Client: My target is a bacterial KTSC domain-containing protein: MEQIINGLKYDTERAALVATDRWWDGQNFERNGRNTYLYRTKAGRFFVHRTSLRQGERDHIEPVSPDDARQYYEDLPEHEMTYAEAFGDEAPEA

My starting binder is a nanobody: QVQLVESGGSLVQPGGSLRLSCAASGRTSSIITSGWFRQAPGKEREFVAAISWSGSRTNYADSAKGRFTLSRDNTKNTVYLQMNSLKPDDTAVYYCAALSADKYSLYFEDNFYWGQGTQVTVSS

In silico complex, binder last:
């Protein structure tokens, strides 16, 4: 999926997948017909791709701040890269 | 687009071992989960095992638990199924499947990329 938002091209086919709620346990891989995908562009910008199989709902792309991207990483159960790979730093120790 | 190629299927004796390989090519960075299904003659295709990209999540069908082990080598984009203690009931065509971020559907099988299958025969 590709969209131009505020003069920037966001493309799920060119960006790196960082995290998602689409995981497969042998039975289930979607969240009530909806899925969320966190991406990072080659330029280091973050965006979310939201998909829906529900009637009357549409897929869309939403650019997000680095802070919001860190929150998505924490909330999404599947990670395609480590926190350090995604954000360039380690999460601080608690 | 993701392409999957299985290999390693053969004829083995009961109690024997076999390792299947599934090599992925194309847009492999979009793969979320890889796994194996099998289909015996006259039966429906059934789930065998699945492994996440990170390797942190695995799941096995009851028929595979304790005998089959999934592993992956992300440097080769390859998933392996080690099958031990093979039984005649394990005779089937084994299919590699990949759940990818770029493929989703209301129809279950259309959410996956599929390999062509590799035959495993367990017989005396």
């Amino acid at each position: 999926m590709e969209q131009i938002i505020n003069g920037l091209k966001y493309d799920t086919e060119r960006a790196a997948l960082v995290a998602t709620d689409r995981w497969w346990d042998g039975q289930n891989f979607e969240r009530n017909g909806r899925n969320t995908y966190l991406y990072r562009t080659k330029a280091g910008r973050f965006f979310v791709h939201r998909t829906s199989l529900r009637q009357g709902e549409r897929d869309h792309i939403e650019p997000v701040s680095p802070d919001d991207a860190r929150q998505y990483y924490e909330d999404l159960p599947e990670h395609e890269m480590t926190y350090a790979e995604a954000f360039g730093d380690e999460a601080p120790e608690a | 687009q993701v392409q999957l190629v299985e290999s390693g299927g053969s004829l083995v004796q009961p109690g024997g071992s076999l390792r299947l390989s599934c090599a992925a090519s194309g847009r492999t960075s979009s793969i979320i989960t890889s796994g194996w299904f099998r289909q015996a003659p006259g039966k429906e295709r059934e789930f065998v095992a699945a492994i996440s990209w990170s390797g942190s999540r695995t799941n096995y069908a009851d028929s595979a638990k304790g005998r089959f082990t999934l592993s992956r080598d992300n440097t080769k984009n390859t998933v392996y199924l080690q099958m031990n203690s093979l039984k005649p009931d394990d005779t089937a065509v084994y299919y590699c499947a990949a759940l990818s971020a770029d493929k989703y559907s209301l129809y279950f099988e259309d959410n996956f990329y599929w390999g062509q299958g590799t035959q495993v025969t367990v017989s005396s």

Where does it sit?

Consultant: Across target strands and loops, including R22, W24 and F29, with T51 and L53 in one patch and E78 to E80 in another. Numbering is sequential along each chain, not an antibody scheme. All structures and outcomes here are predictions, with no binding measurements behind them.

Client: Binder R27 hydrogen-bonds to the target's T12 and E13 backbone, while S29 grazes target L17 and E80, and S52 grazes E78. What's the likely effect of R to I at position 27, S to Y at 29 and S to E at 52?

Consultant: Likely a large loss in binding. No reliable pose emerges. Losing arginine's hydrogen bonds or placing an acid near target E78 could be responsible.

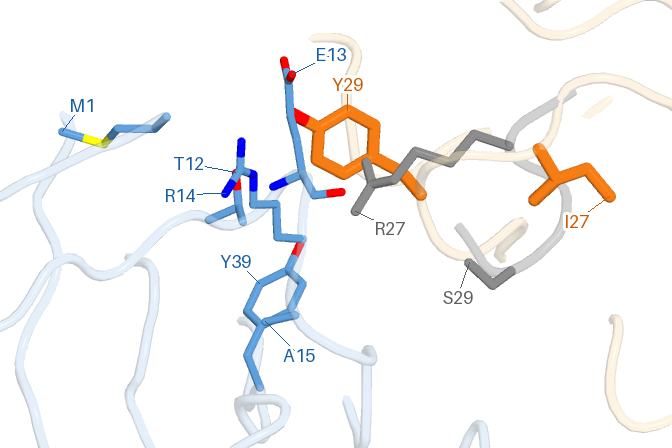
R to I at 27 and S to Y at 29, overlaid on the earlier pose near target T12 to A15, with old side chains gray, new ones orange and target residues blue. The close-ups each come from a single predicted structure, whose polar contacts are dashed; only those that persist from model to model count as bonds in the text.

Client: In CDR3, Y104 contacts target T51 and L53 and hydrogen-bonds to D59, while F108 rests against target W24 and F29. Could Y to V at position 104 and F to L at 108 weaken the interaction?

Consultant: Yes, they likely weaken it. V104 keeps only target L53, and L108 only W24. The smaller side chains probably cover too little, and valine has no hydroxyl to offer D59.

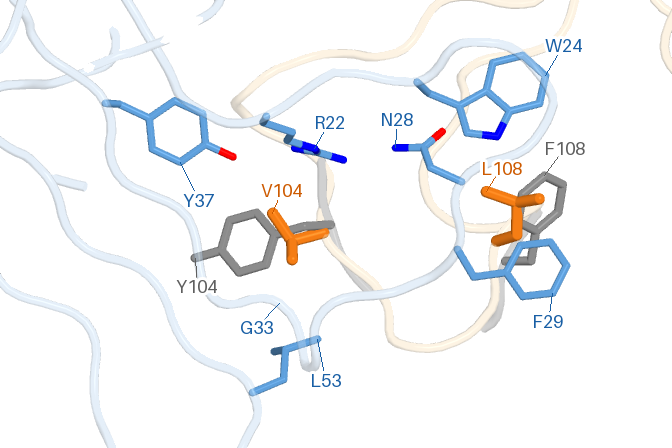
Y to V at 104 and F to L at 108, with target W24, F29 and L53.

Client: Binder G35 has no steady contact. How does G to Y at position 35 fare against the parent sequence?

Consultant: It is predicted to fare better, and becomes the parent sequence. Y35 lies against target W24 and hydrogen-bonds to its backbone, apparently filling space glycine leaves empty, although binder A50 and N59 lose some packing.

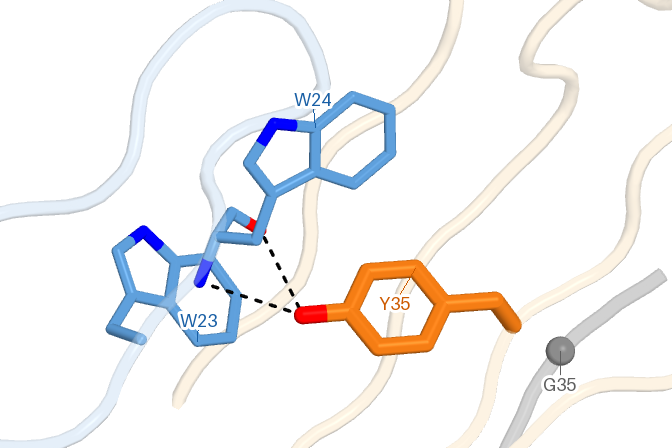
G to Y at 35, with target W23 and W24.

Client: Binder S30 brushes target L17, and S54 brushes H79. What should I expect from S to I at position 30 and S to Y at 54?

Consultant: Likely a gain in binding, and both carry forward. I30 remains peripheral, but Y54 meets target H79, E80 and M81 and hydrogen-bonds to E85. That added surface may explain the gain, though neither change is tested alone.

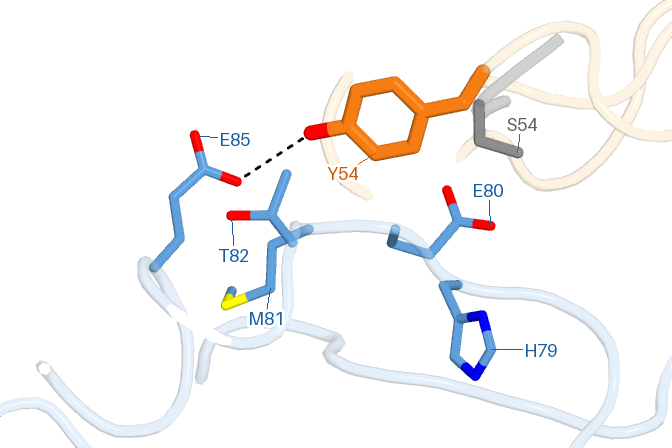
S to Y at 54, with target H79 to T82 and E85.

Client: Binder N59 hydrogen-bonds to the target's D25 backbone, L99 contacts R22, W23 and F29, and F112 contacts W24 and F29. Could N to G at position 59, L to K at 99 and F to W at 112 weaken binding?

Consultant: Yes, likely severely. The variant finds no dependable pose. Burying lysine near target R22 or crowding the aromatic patch are plausible causes.

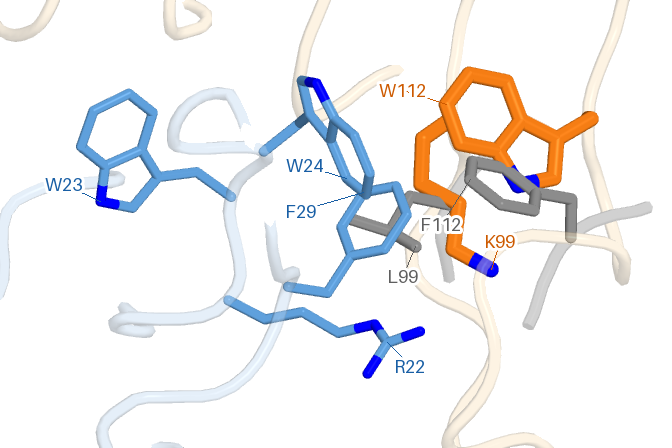
L to K at 99 and F to W at 112, with target R22 to W24 and F29.

Client: Binder S52 skims target W23 and E78, W53 contacts E80, and F108 contacts W24 and F29. How does a variant with S to N at position 52, W to H at 53 and F to E at 108 fare?

Consultant: Better, by prediction, so it becomes the parent sequence. N52 hydrogen-bonds to target E78, H53 stays against E80, and E108 hydrogen-bonds to W24 while giving up F29. The new polar pairings may help, but the credit is shared.

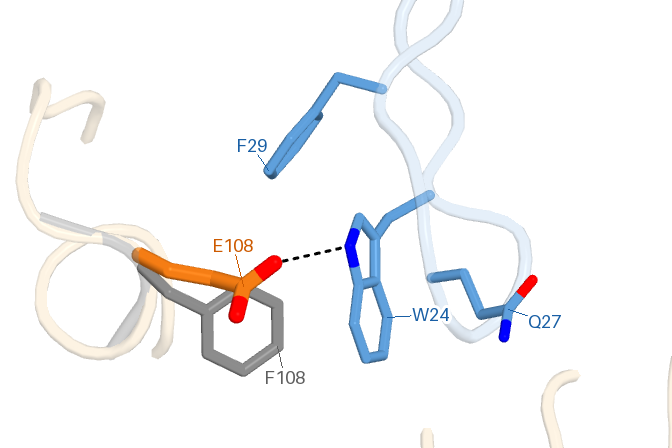
F to E at 108, with target W24, Q27 and F29.

Client: Binder H53 touches target E80, Y104 spans T51, L53 and D59, and N111 hydrogen-bonds to R22 and touches F29. What's the likely effect of H to Y at position 53, Y to V at 104 and N to L at 111?

Consultant: Likely a large loss. Packing against target E80, L53 and F29 survives, but these positions no longer hydrogen-bond to D59 or R22, and binder E108 loses its bond to W24. Hydrophobic contact seems a poor substitute.

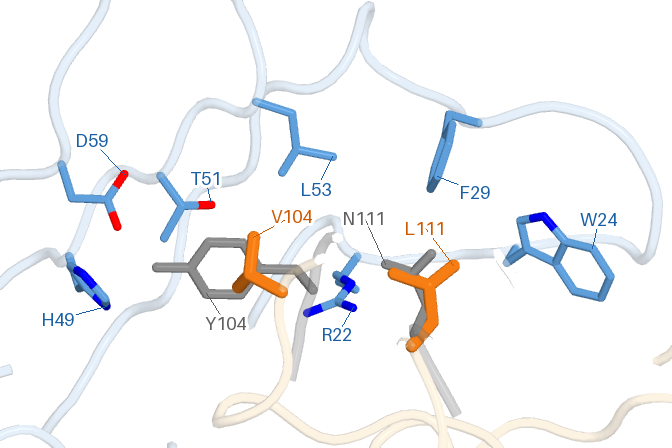
Y to V at 104 and N to L at 111, with target R22, F29, L53 and D59.

Client: Binder S34 has no stable contact, and S100's backbone hydrogen-bonds to target R22. Could S to T at positions 34 and 100 weaken the interaction?

Consultant: Unlikely; it should stay similar, and the parent sequence stands. T34 remains uninvolved and T100 only grazes target R22. Extra packing elsewhere may offset the missing bond.

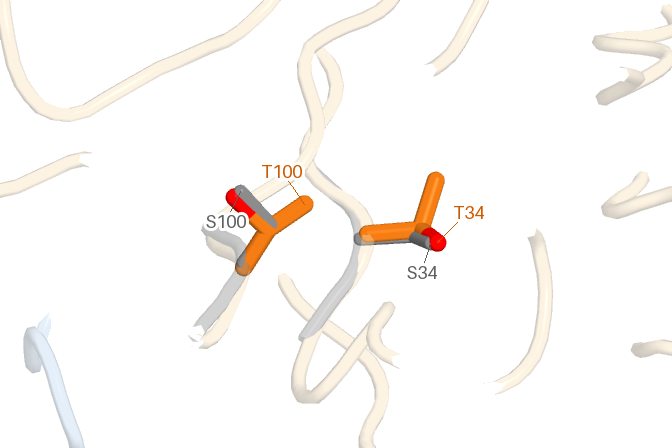
S to T at 34 and 100, with no target residue close enough to draw.

Client: Binder Y107 also lacks a steady contact. How does Y to N at position 107 fare alongside that same S to T at 100?

Consultant: About equally in the predictions, so neither is kept. N107 finds no partner, and the bond to target R22 again gives way as packing grows elsewhere.

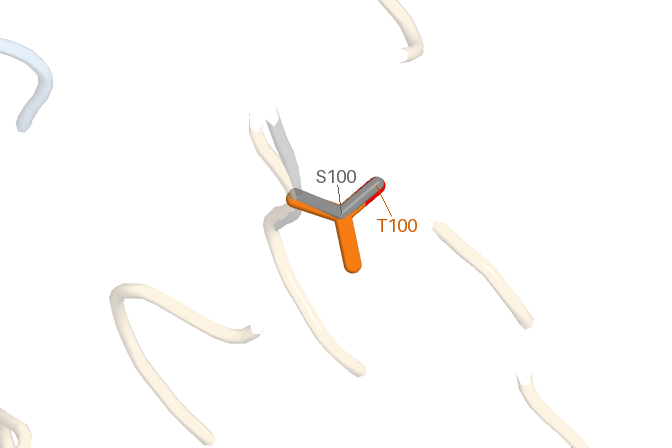
S to T at 100, with no target residue in drawing range.

Client: Binder Y54 now contacts target H79 and M81 and bonds to T82's backbone, L106 contacts L53, and E108 bonds to W24. What's likely with Y to E at position 54, L to I at 106 and E to L at 108?

Consultant: Likely no real change, so the parent sequence stays. E54 sits near the like-charged target E78, and I106 scarcely reaches L53. L108 covering target W24 and F29, plus a bond from binder H53 to E80's backbone, may compensate.

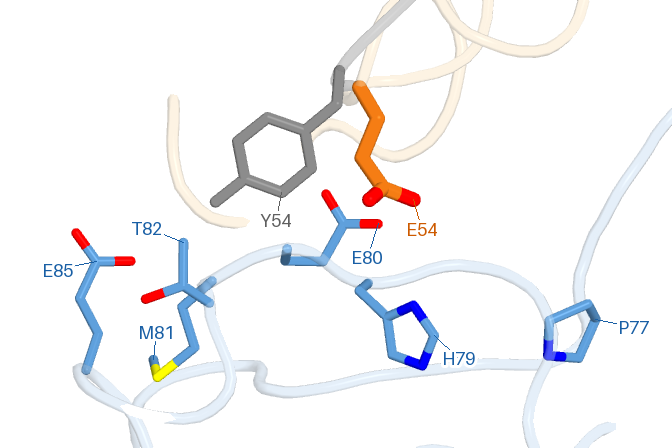
Y to E at 54, with target H79 to T82 and E85.

Client: Binder Y54 has those same contacts, N59 bonds to target D25, and S105 brushes L53. Could Y to F at position 54, N to T at 59 and S to E at 105 weaken binding?

Consultant: Yes, likely by a lot. F54 shifts to target E80 and T59 rests on D25, both without hydrogen bonds, while E105 stays marginal. Binder R57 also loses its salt bridge to target E30. These polar losses may add up.

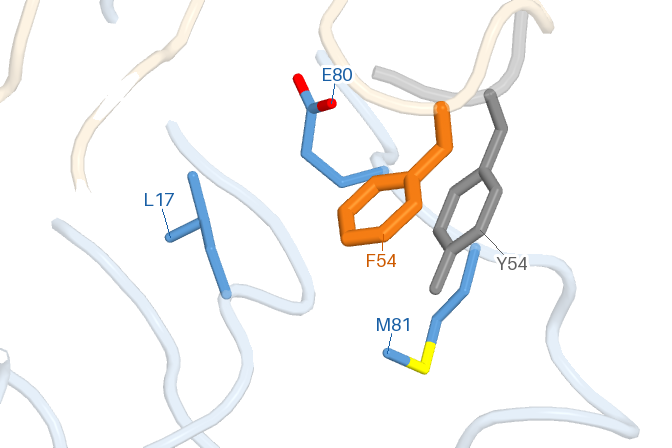
Y to F at 54, with the old binder overlaid on the new pose near target L17, E80 and M81.

Client: Binder R27 now bonds to the target backbone at T12 and A15, Y35 does so at W24, and L106 touches L53. How do R to P at position 27, Y to F at 35 and L to I at 106 fare?

Consultant: Far worse, by prediction, with no trustworthy pose. Neither proline nor phenylalanine can supply side-chain hydrogen bonds, and proline may also distort CDR1.

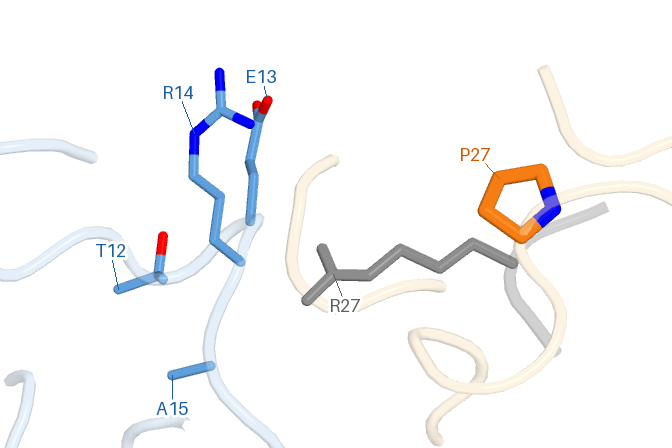
R to P at 27, with target T12 to A15.

Client: S56 in CDR2 makes no lasting contact. What's the likely effect of S to T at position 56?

Consultant: Likely no real change, and it isn't kept. T56 also stays clear of the target, so its extra methyl probably matters little.

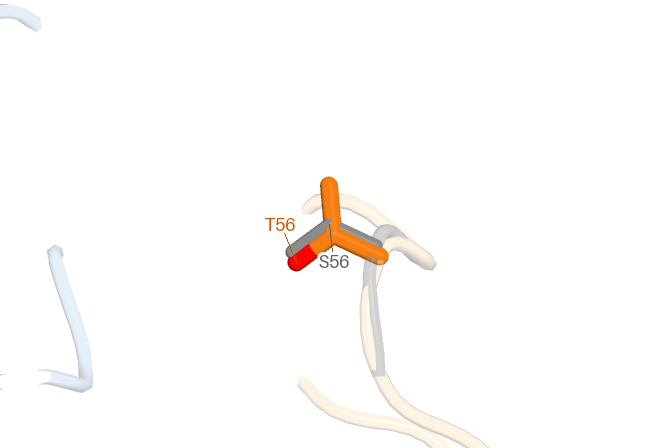
S to T at 56, with no target residue near enough to show.

Client: Binder S100 bonds to target R22 through its backbone. Could S to W at position 100 weaken the interaction?

Consultant: Yes, it likely weakens it greatly. The bond persists, so the contacts don't explain this. Since threonine is tolerated, tryptophan's bulk may strain CDR3.

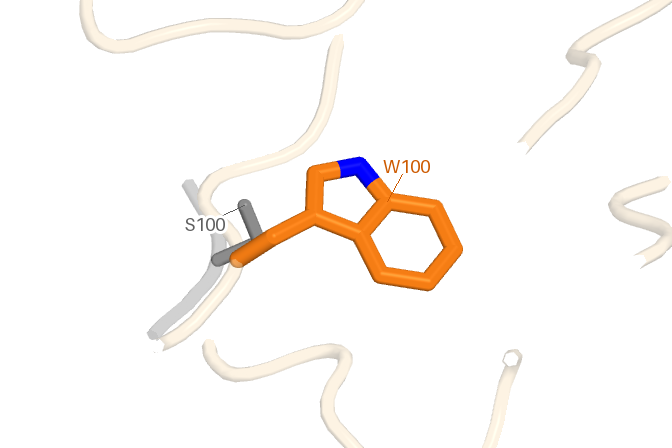
S to W at 100, with no target residue close enough to draw.

Client: Binder S29 grazes target L17, L99 contacts R22, W24 and F29, and Y104 covers T51, L53 and D59. How do S to V at position 29, L to F at 99 and Y to K at 104 fare?

Consultant: They are predicted to fare far worse, yielding no credible pose. F99 may crowd the aromatic patch, and K104 lacks tyrosine's ring, but their effects can't be separated.

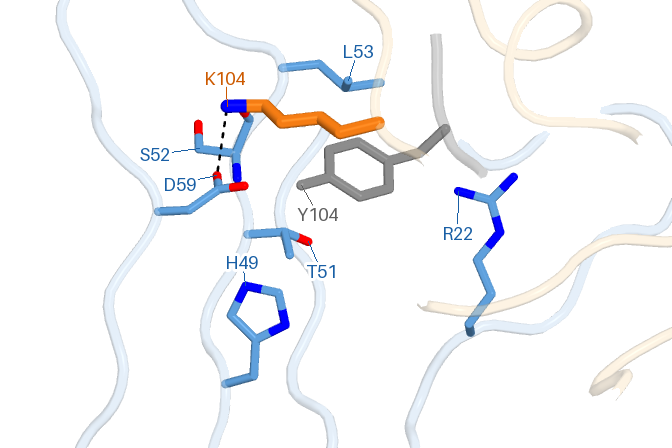
Y to K at 104, with target T51, L53 and D59.

Client: What's the likely effect of Y to N at position 107 alone, where tyrosine has no steady partner?

Consultant: Likely no real change, so it isn't adopted. N107 has no partner either, suggesting this position contributes little.

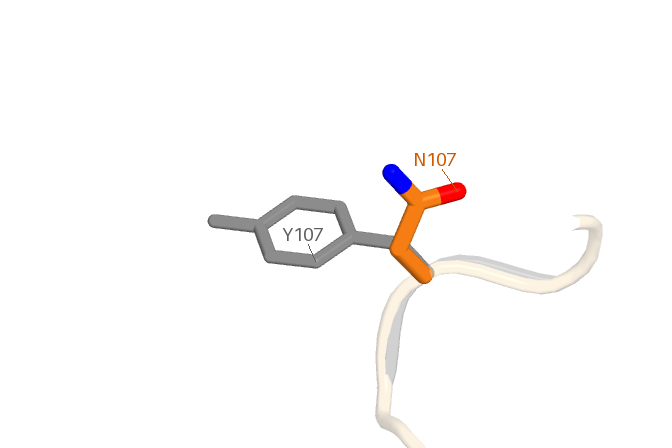
Y to N at 107, with no target residue in drawing range.

Client: Which design comes out best?

Consultant: The one carrying I30, Y35, N52, H53, Y54 and E108, predicted to bind far better than the start, with a confidently modelled interface: QVQLVESGGSLVQPGGSLRLSCAASGRTSIIITSYWFRQAPGKEREFVAAINHYGSRTNYADSAKGRFTLSRDNTKNTVYLQMNSLKPDDTAVYYCAALSADKYSLYEEDNFYWGQGTQVTVSS

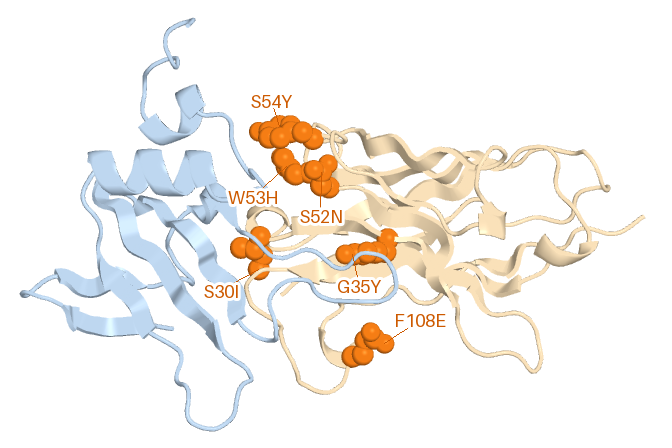
The final complex, with the target pale blue, the binder pale orange and changed side chains as orange spheres.

Client: So what does this target want?

Consultant: The predictions favor hydrophobic packing around target W24 and F29, edged with hydrogen bonds. Binder F37, F47, L99 and F112 supply packing, and Y35, the only gain isolated to one change, offers both ring and hydroxyl.

They also favor keeping binder R27 against the target backbone, N59 at D25, N111 at R22, and tyrosine at 104 for L53 and D59. In CDR2, polar N52 and positive R57 suit the acidic target E78, while H53 and Y54 cover its neighbors. Most of that evidence comes from grouped changes or contacts alone.

Binder positions 56 and 107 look permissive, and 54 and 108 accept alternatives in some combinations. The predictions disfavor great bulk at 100 and combinations that strip several hydrogen bonds, replace Y104, or put charge or a larger ring at 99.